User: How can a nanobody's loops cover a surface that mixes hydrophobic side chains with charged ones, without leaving buried charges unpaired? The target is an M67 family metallopeptidase from unclassified Euryarchaeota.

Target: MKEEPERDREASRPGDATSVQITKSVVEAIKRHGRETYPDEGCGFLLGPDATPRRIDEFRAARNIEAEDRDMRYRVDPAETLGLTKELSGSGREILGFYHSHPDHPARPSVTDLDRGFTWYTYVIVAVEKGRPVDLRAWSLDDRDGRRTFREVEIELV

Starting nanobody: QVQLQESGGGLVQAGGSLRLSCAASGSSSVIFMRGWYRQAPGKQRELLASIILMDRTDYADSVKDRFTISRDNAKNTVYLQINSLKPEDTAVYYCNSSDGFFFGGSEEYWGQGTQVTVSS

A model of the two together, with the target as the first chain:
Amino acid sequence: MKEEPERDREASRPGDATSVQITKSVVEAIKRHGRETYPDEGCGFLLGPDATPRRIDEFRAARNIEAEDRDMRYRVDPAETLGLTKELSGSGREILGFYHSHPDHPARPSVTDLDRGFTWYTYVIVAVEKGRPVDLRAWSLDDRDGRRTFREVEIELV
Amino acid sequence: QVQLQESGGGLVQAGGSLRLSCAASGSSSVIFMRGWYRQAPGKQRELLASIILMDRTDYADSVKDRFTISRDNAKNTVYLQINSLKPEDTAVYYCNSSDGFFFGGSEEYWGQGTQVTVSS
Repeated sequence: MKEEPERDREASRPGDATSVQITKSVVEAIKRHGRETYPDEGCGFLLGPDATPRRIDEFRAARNIEAEDRDMRYRVDPAETLGLTKELSGSGREILGFYHSHPDHPARPSVTDLDRGFTWYTYVIVAVEKGRPVDLRAWSLDDRDGRRTFREVEIELV
Repeated sequence: QVQLQESGGGLVQAGGSLRLSCAASGSSSVIFMRGWYRQAPGKQRELLASIILMDRTDYADSVKDRFTISRDNAKNTVYLQINSLKPEDTAVYYCNSSDGFFFGGSEEYWGQGTQVTVSS
């Protein structure tokens, strides 16, 4: 007899978790990328299996193609995003979140980040002060109570 | 260049259902259908349901047990099935899409909306 628990397993949002597992290699790759792209905002994709607890175990850098204000904004070519989704199709791996860097600003979401986030994803922001990564934090979007806020998520290094 | 047309709205009694459609045309490149919103008179526009990357769906808590988003790629159309309707669901329903899924630099496209009116 087939169980009907899949709807129950999908009821909770991964972004409601209080922690996320991120491998040490991903954390180091993100910091390196943020350093290398300074003073522009760096960006990229965070990958792993669709599992609970959420585990991010792969980083894919993306190119920031923003024409202006690249130290405060970023844009990823839609073709790059589409290519990655096609690559992952059928693999059991997912885009679990996104990284971007804040050159000379705190590792906290901006108002613009708040307007454009989705509750499913984990957002990792690295603060890069004068070319050095000094802080790295994870965030999830909470839209309960009709108000959109980012809530900090504890990183569990694995 | 992208044009979105919502349809399927109308007057329905409380407890009833409607299926809203959003057809996209005029696109020549990658377009990500993003979601359905609604706006009641005097209220802020509210995100209801999204299709995010890899066809995963996400819903606002207020509607997650009653609304279902789906997509027909062959018709370049996104649907919103809205069930167990209540008078407070009365609003203009909008769909949107984007030529980029992420923040910054993306253009958003909006339809003109379709009215849903739920009578008691």

Model: Nonpolar groups need a close fit, and charges need partners or water. Every structure and outcome here is computed, not measured in a laboratory. Numbering is sequential along each chain, rather than by an antibody scheme.

User: Binder Leu53 in CDR2 touches target Thr81, Thr85, Ile95 and Phe98 and hydrogen-bonds to Tyr121 through its backbone. Binder Asp99 in CDR3 pairs with target Arg75. Is complex formation favoured by Leu53Ile+Asp99Glu?

Model: It is predicted to be strongly disfavoured. The pose shifts, Ile53 keeps only target Thr85 and Ile95, and Glu99 has no steady partner. Side-chain shape may matter even when chemistry is conserved.

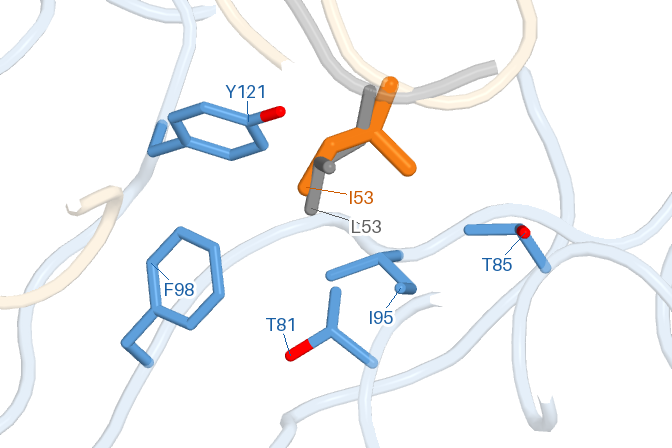
Leu53Ile near target Thr81, Ile95 and Phe98, with the old side chain gray, the new orange and target residues blue. Dashes in these pictures mark polar contacts in a single prediction; the discussion ignores those that don't recur across predictions.

User: Binder Val30 in CDR1 touches target Pro78 and Leu82, and Phe103 in CDR3 touches Tyr74, Arg116 and Tyr123. My colleague thinks Val30Ser+Phe103Leu binds more poorly. Is that true?

Model: No, it is predicted to bind more strongly, and becomes the parent sequence. Ser30 keeps Pro78. Leu103 sits among target His100, Asp113, Tyr123 and Phe150, its backbone bonding to Tyr74. Leucine may fit this pocket better, though neither replacement is isolated.

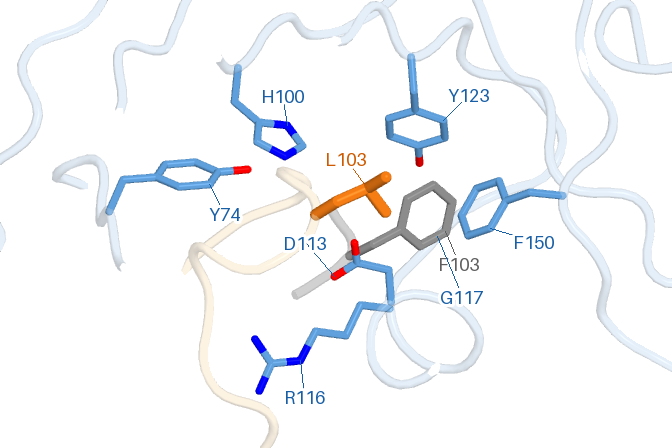
Phe103Leu near target His100, Tyr123 and Phe150, with the old binder laid onto the new pose.

User: Binder Ile52 touches target Phe118, Trp120 and Tyr121, Asp58 pairs with Arg13, Tyr59 touches Glu10, and Tyr109 has no steady partner. Is Ile52Val+Asp58Gly+Tyr59Glu+Tyr109Arg beneficial?

Model: No, it is predicted to be very detrimental, yielding no reliable pose. Reduced aromatic packing and a lost salt bridge are plausible causes.

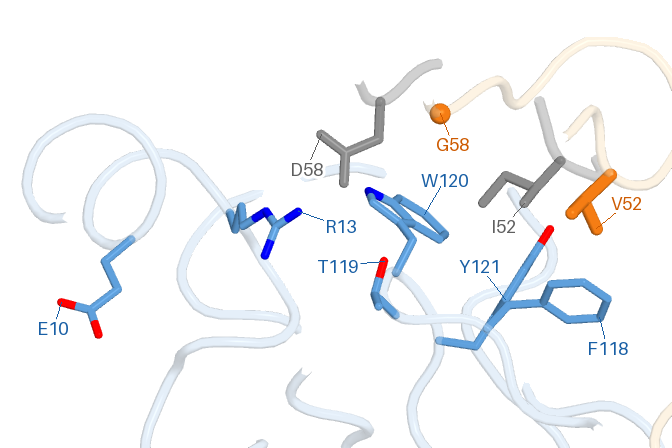
Ile52Val+Asp58Gly near target Arg13, Phe118 and Trp120.

User: Binder Arg56 pairs with target Asp50 and Glu94 and rests on Trp120, while Leu103 fills its pocket. Does Arg56Asp+Leu103Val favour the complex?

Model: The prediction strongly disfavours it, and no dependable pose emerges. Aspartate would probably repel those acids, and valine may be too short.

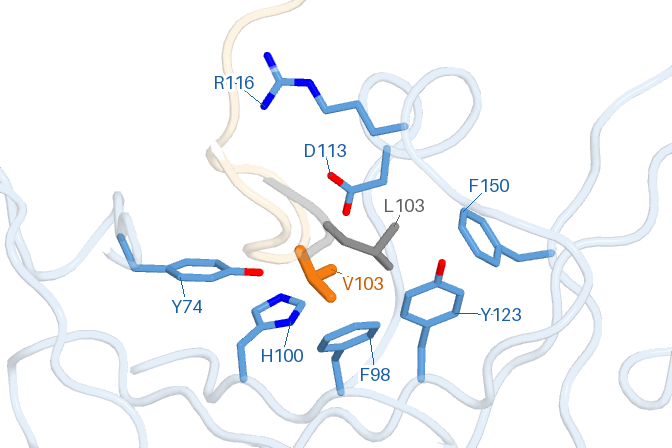
Leu103Val near target His100, Tyr123 and Phe150, laid onto the earlier design's pose.

User: Binder Arg34 touches target Phe118, Arg56 and Asp99 hold their salt bridges, and Phe102 lies against Gly44, Phe45, Tyr74, Val76 and Phe98. Is my colleague right that Arg34Tyr+Arg56Tyr+Asp99Glu+Phe102Glu weakens binding?

Model: Yes, predicted binding is far poorer, with no credible placement. Putting a carboxylate in a hydrophobic pocket while removing Arg56's charge is probably costly.

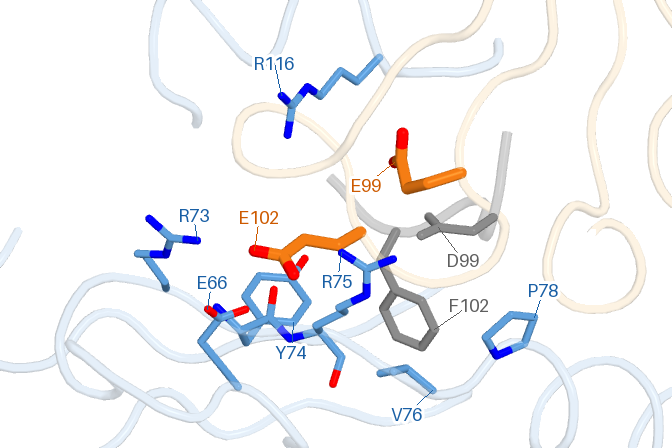
Phe102Glu+Asp99Glu near target Tyr74, Arg75 and Val76, laid onto the earlier design's pose.

User: Binder Ser30 touches target Pro78, Leu103 occupies its pocket, and Ser106 makes a backbone hydrogen bond to Arg116. Can Ser30Asn+Leu103Phe+Ser106Pro be regarded as beneficial?

Model: No, it is modelled as detrimental. Asn30 and Phe103 largely keep the existing contacts, but Pro106 loses the hydrogen bond, perhaps because proline lacks an amide hydrogen.

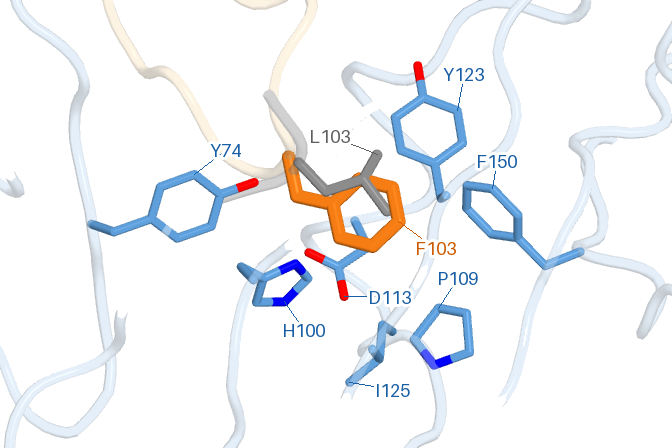
Leu103Phe near target Tyr74, His100 and Phe150.

User: Binder Phe32 touches target Pro78 and Thr81. Gly105 only grazes Tyr74, Arg75 and Arg116, and Gly100 and Glu107 lack steady partners. Is the complex favoured by Phe32Leu+Gly100Asn+Gly105Asp+Glu107Asp?

Model: It is predicted to be favoured, making this the parent sequence. Leu32 adds target Leu82, and Asn100 bonds to the Val76 backbone. Asp105 pairs with target Arg73 and Arg116, despite nearby Glu66, and bonds backbone to backbone with Tyr74. Asp107 pairs with Arg75. Complementing these arginines probably helps, though the credit is shared.

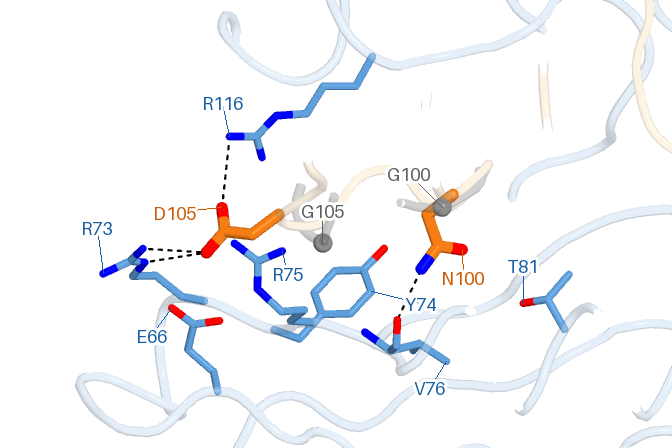
Gly105Asp+Gly100Asn near target Arg73, Val76 and Arg116.

User: Binder Leu53 now touches target Thr81, and Met54 brushes Thr85 and Glu94. My colleague expects Leu53Gly+Met54Leu to bind more poorly. Do you agree?

Model: Yes, binding is predicted to weaken. Leu54 rests on target Thr85, but Gly53 hardly reaches Tyr121, probably leaving a gap beside the target helix.

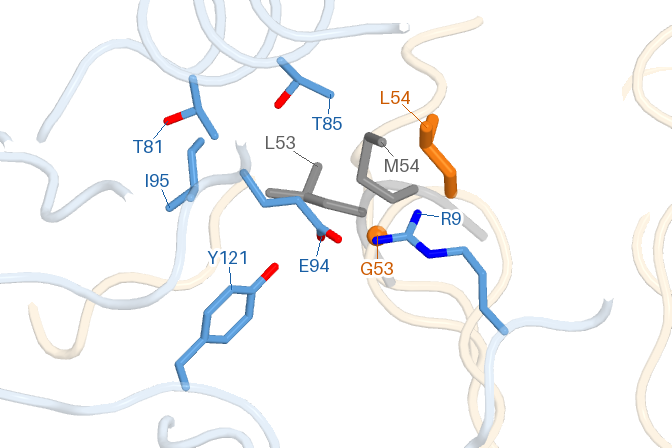
Leu53Gly+Met54Leu near target Thr81, Thr85 and Tyr121.

User: Binder Phe102 still lies against target Phe45 and Phe98, and Asp105 bridges Arg73 and Arg116. Is Phe102Gly+Asp105Pro beneficial?

Model: No, the computed loss is large. Gly102 only skims the pocket, and Pro105 touches target Arg73 without the salt bridges or backbone bond. A vacated pocket and lost polar anchors could both contribute.

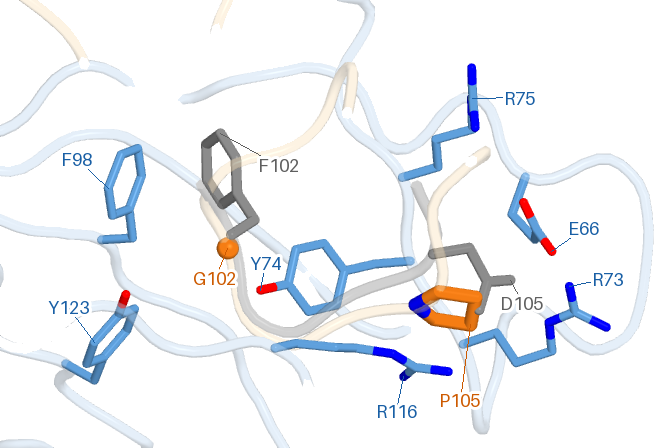
Phe102Gly+Asp105Pro near target Arg73, Tyr74 and Phe98.

User: Binder Ser30 grazes target Pro78, Asn100 bonds to Val76, and Phe102 fills the Phe45 pocket. Is complex formation favoured by Ser30Ile+Asn100Arg+Phe102Ala?

Model: It is favoured in the prediction, and this becomes the parent sequence. Ile30 covers target Pro78, Ala79 and Leu82, Arg100 lies against Arg116 despite their like charges, and Ala102 keeps Phe98. The pose shifts and binder Phe101 takes over the pocket, which probably compensates for the missing ring.

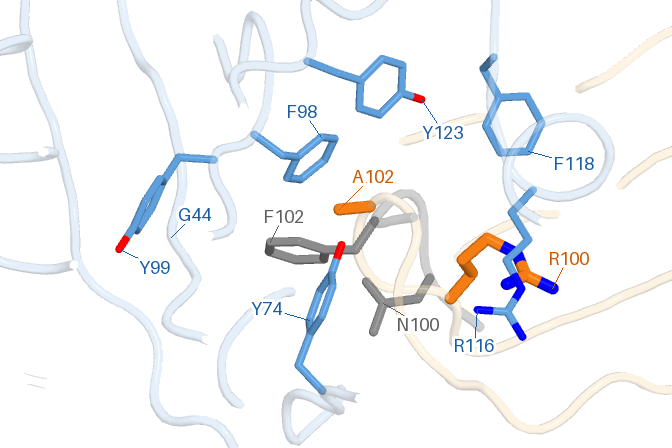
Phe102Ala+Asn100Arg near target Tyr74, Phe98 and Arg116.

User: Binder Asp105 pairs with target Arg73 and Arg116, and Asp107 with Arg75. Does Asp105Ser+Asp107Asn bind more poorly, as my colleague thinks?

Model: Yes, according to the prediction. Ser105 keeps the backbone bond to target Tyr74 and adds bonds to Glu66 and Arg75, while Asn107 scarcely reaches Arg75. Neutral hydrogen bonds apparently cannot replace the salt bridges.

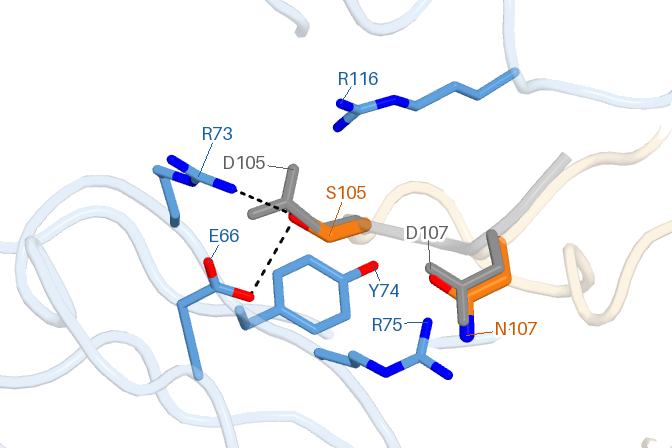
Asp105Ser+Asp107Asn near target Glu66, Arg73 and Arg75.

User: Binder Asp58 pairs with target Arg13 and bonds to Thr119, and Leu103 touches Asp113, Arg116, Tyr123 and Phe150. Is Asp58His+Leu103Phe beneficial?

Model: No, it is predicted to be highly detrimental. Phe103 stays in the pocket, but His58 merely brushes its former partners. The lost salt bridge may matter, as may the larger ring.

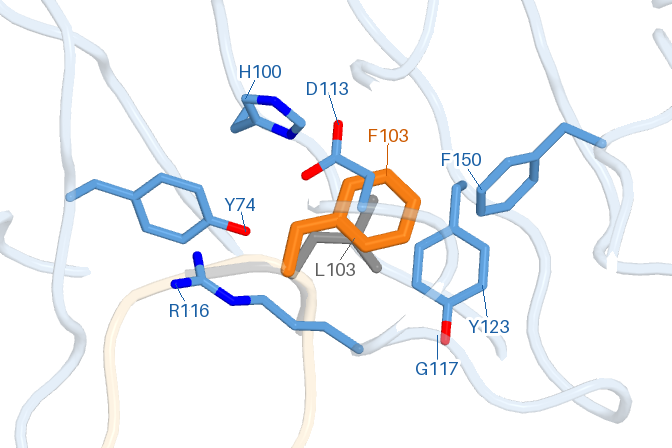
Leu103Phe near target His100, Tyr123 and Phe150.

User: Binder Leu53 touches target Thr81, Thr85, Ile95 and Phe98, Arg100 touches Arg116, and Leu103 remains in its pocket. Does Leu53Ile+Arg100Lys+Leu103Glu favour the complex?

Model: It is strongly disfavoured in the model, and the pose shifts. Ile53 keeps only the threonines, Lys100 approaches target Arg75, and Glu103 bonds to Ser110 but sits near Glu41 and Asp113. Repulsion and poorer packing are likely causes.

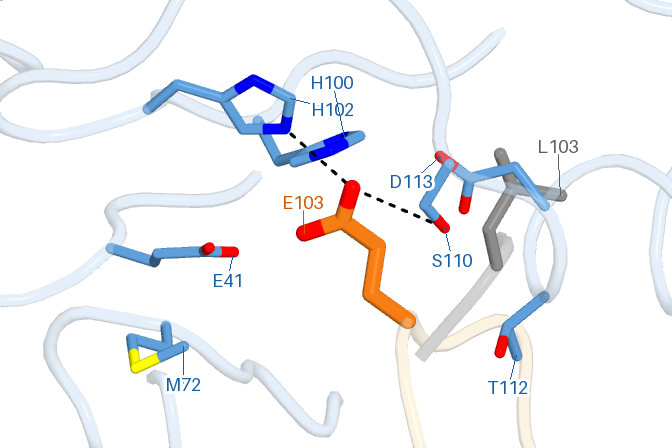
Leu103Glu near target Glu41, Ser110 and Asp113, with the old binder laid onto the new pose.

User: Binder Leu53 has those same contacts, the Gly104 backbone bonds to target Tyr74, Ser106 grazes Arg75, and Asp107 pairs with it. Is my colleague right to expect poorer binding from Leu53Asn+Gly104Phe+Ser106Leu+Asp107Glu?

Model: Yes, predicted binding is much poorer, with no trustworthy pose. Asparagine may suit the nonpolar patch badly, and added bulk could distort CDR3.

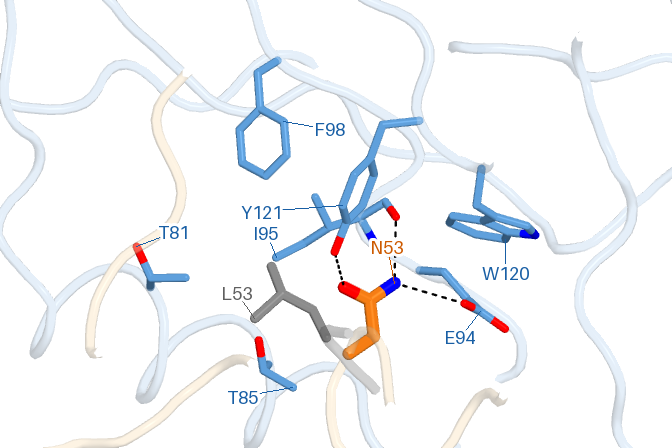
Leu53Asn near target Thr81, Ile95 and Phe98.

User: Binder Tyr59 bonds through its backbone to target Arg13, Asp99 touches Pro78, and the Leu103 backbone bonds to Tyr74 and Arg116. Is Tyr59Trp+Asp99Ala+Leu103Ile beneficial?

Model: No, the predicted harm is large. Trp59 and Ala99 keep those contacts, but Ile103 loses both bonds and its packing against target Tyr123 and Phe150. Binder Asp58's salt bridge also disappears. Branching near the backbone may fit the pocket poorly.

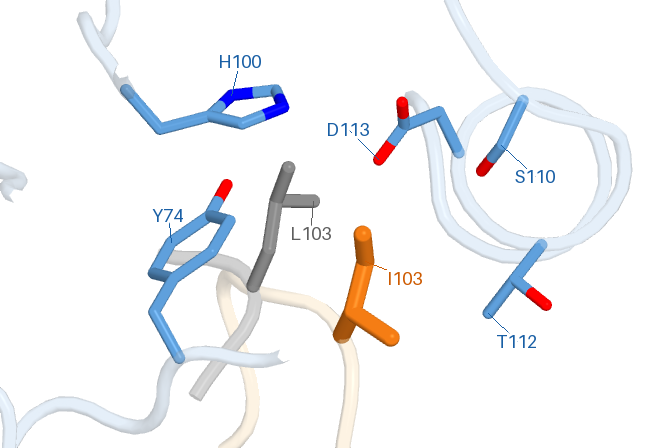
Leu103Ile near target Tyr74, Thr112 and Asp113, with the old binder laid onto the new pose.

User: Which design comes out best, and what does this target want?

Model: The best carries Val30Ile+Phe32Leu+Gly100Arg+Phe102Ala+Phe103Leu+Gly105Asp+Glu107Asp. It is predicted to bind far better than the start, with a confidently modelled interface.

Final nanobody: QVQLQESGGGLVQAGGSLRLSCAASGSSSIILMRGWYRQAPGKQRELLASIILMDRTDYADSVKDRFTISRDNAKNTVYLQINSLKPEDTAVYYCNSSDRFALGDSDEYWGQGTQVTVSS

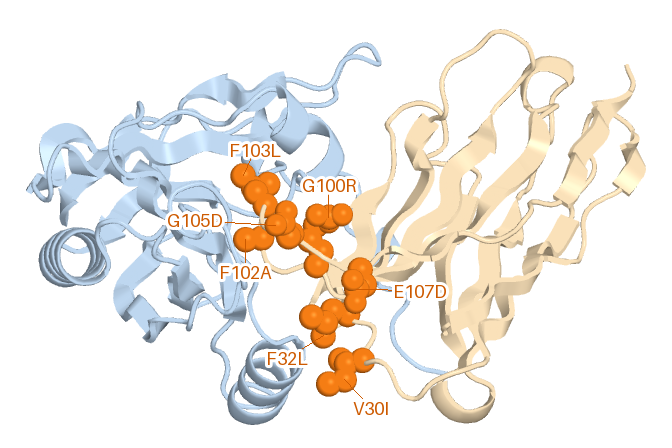
The final complex, with the target pale blue, the binder pale orange and side chains that differ from the start as orange spheres.

Replacements always came in groups, so individual roles are inferred. The predictions favour aliphatic side chains at binder positions 30 and 32 against target Pro78 and Leu82, Ile52 against the target's aromatic loop, and Leu53 beside Ile95 and Phe98. In CDR3 they favour a phenylalanine in the target's Phe45 pocket, supplied by position 101 or 102, and Leu103 against Tyr123 and Phe150.

Around this core, they favour binder Arg56 facing target Asp50 and Glu94, Asp58 facing Arg13, and Asp105 and Asp107 facing Arg73, Arg116 and Arg75. They argue against removing those charges, putting acids in either pocket, placing proline at 105 or 106, and exchanging Leu53 or Leu103, even for isoleucine.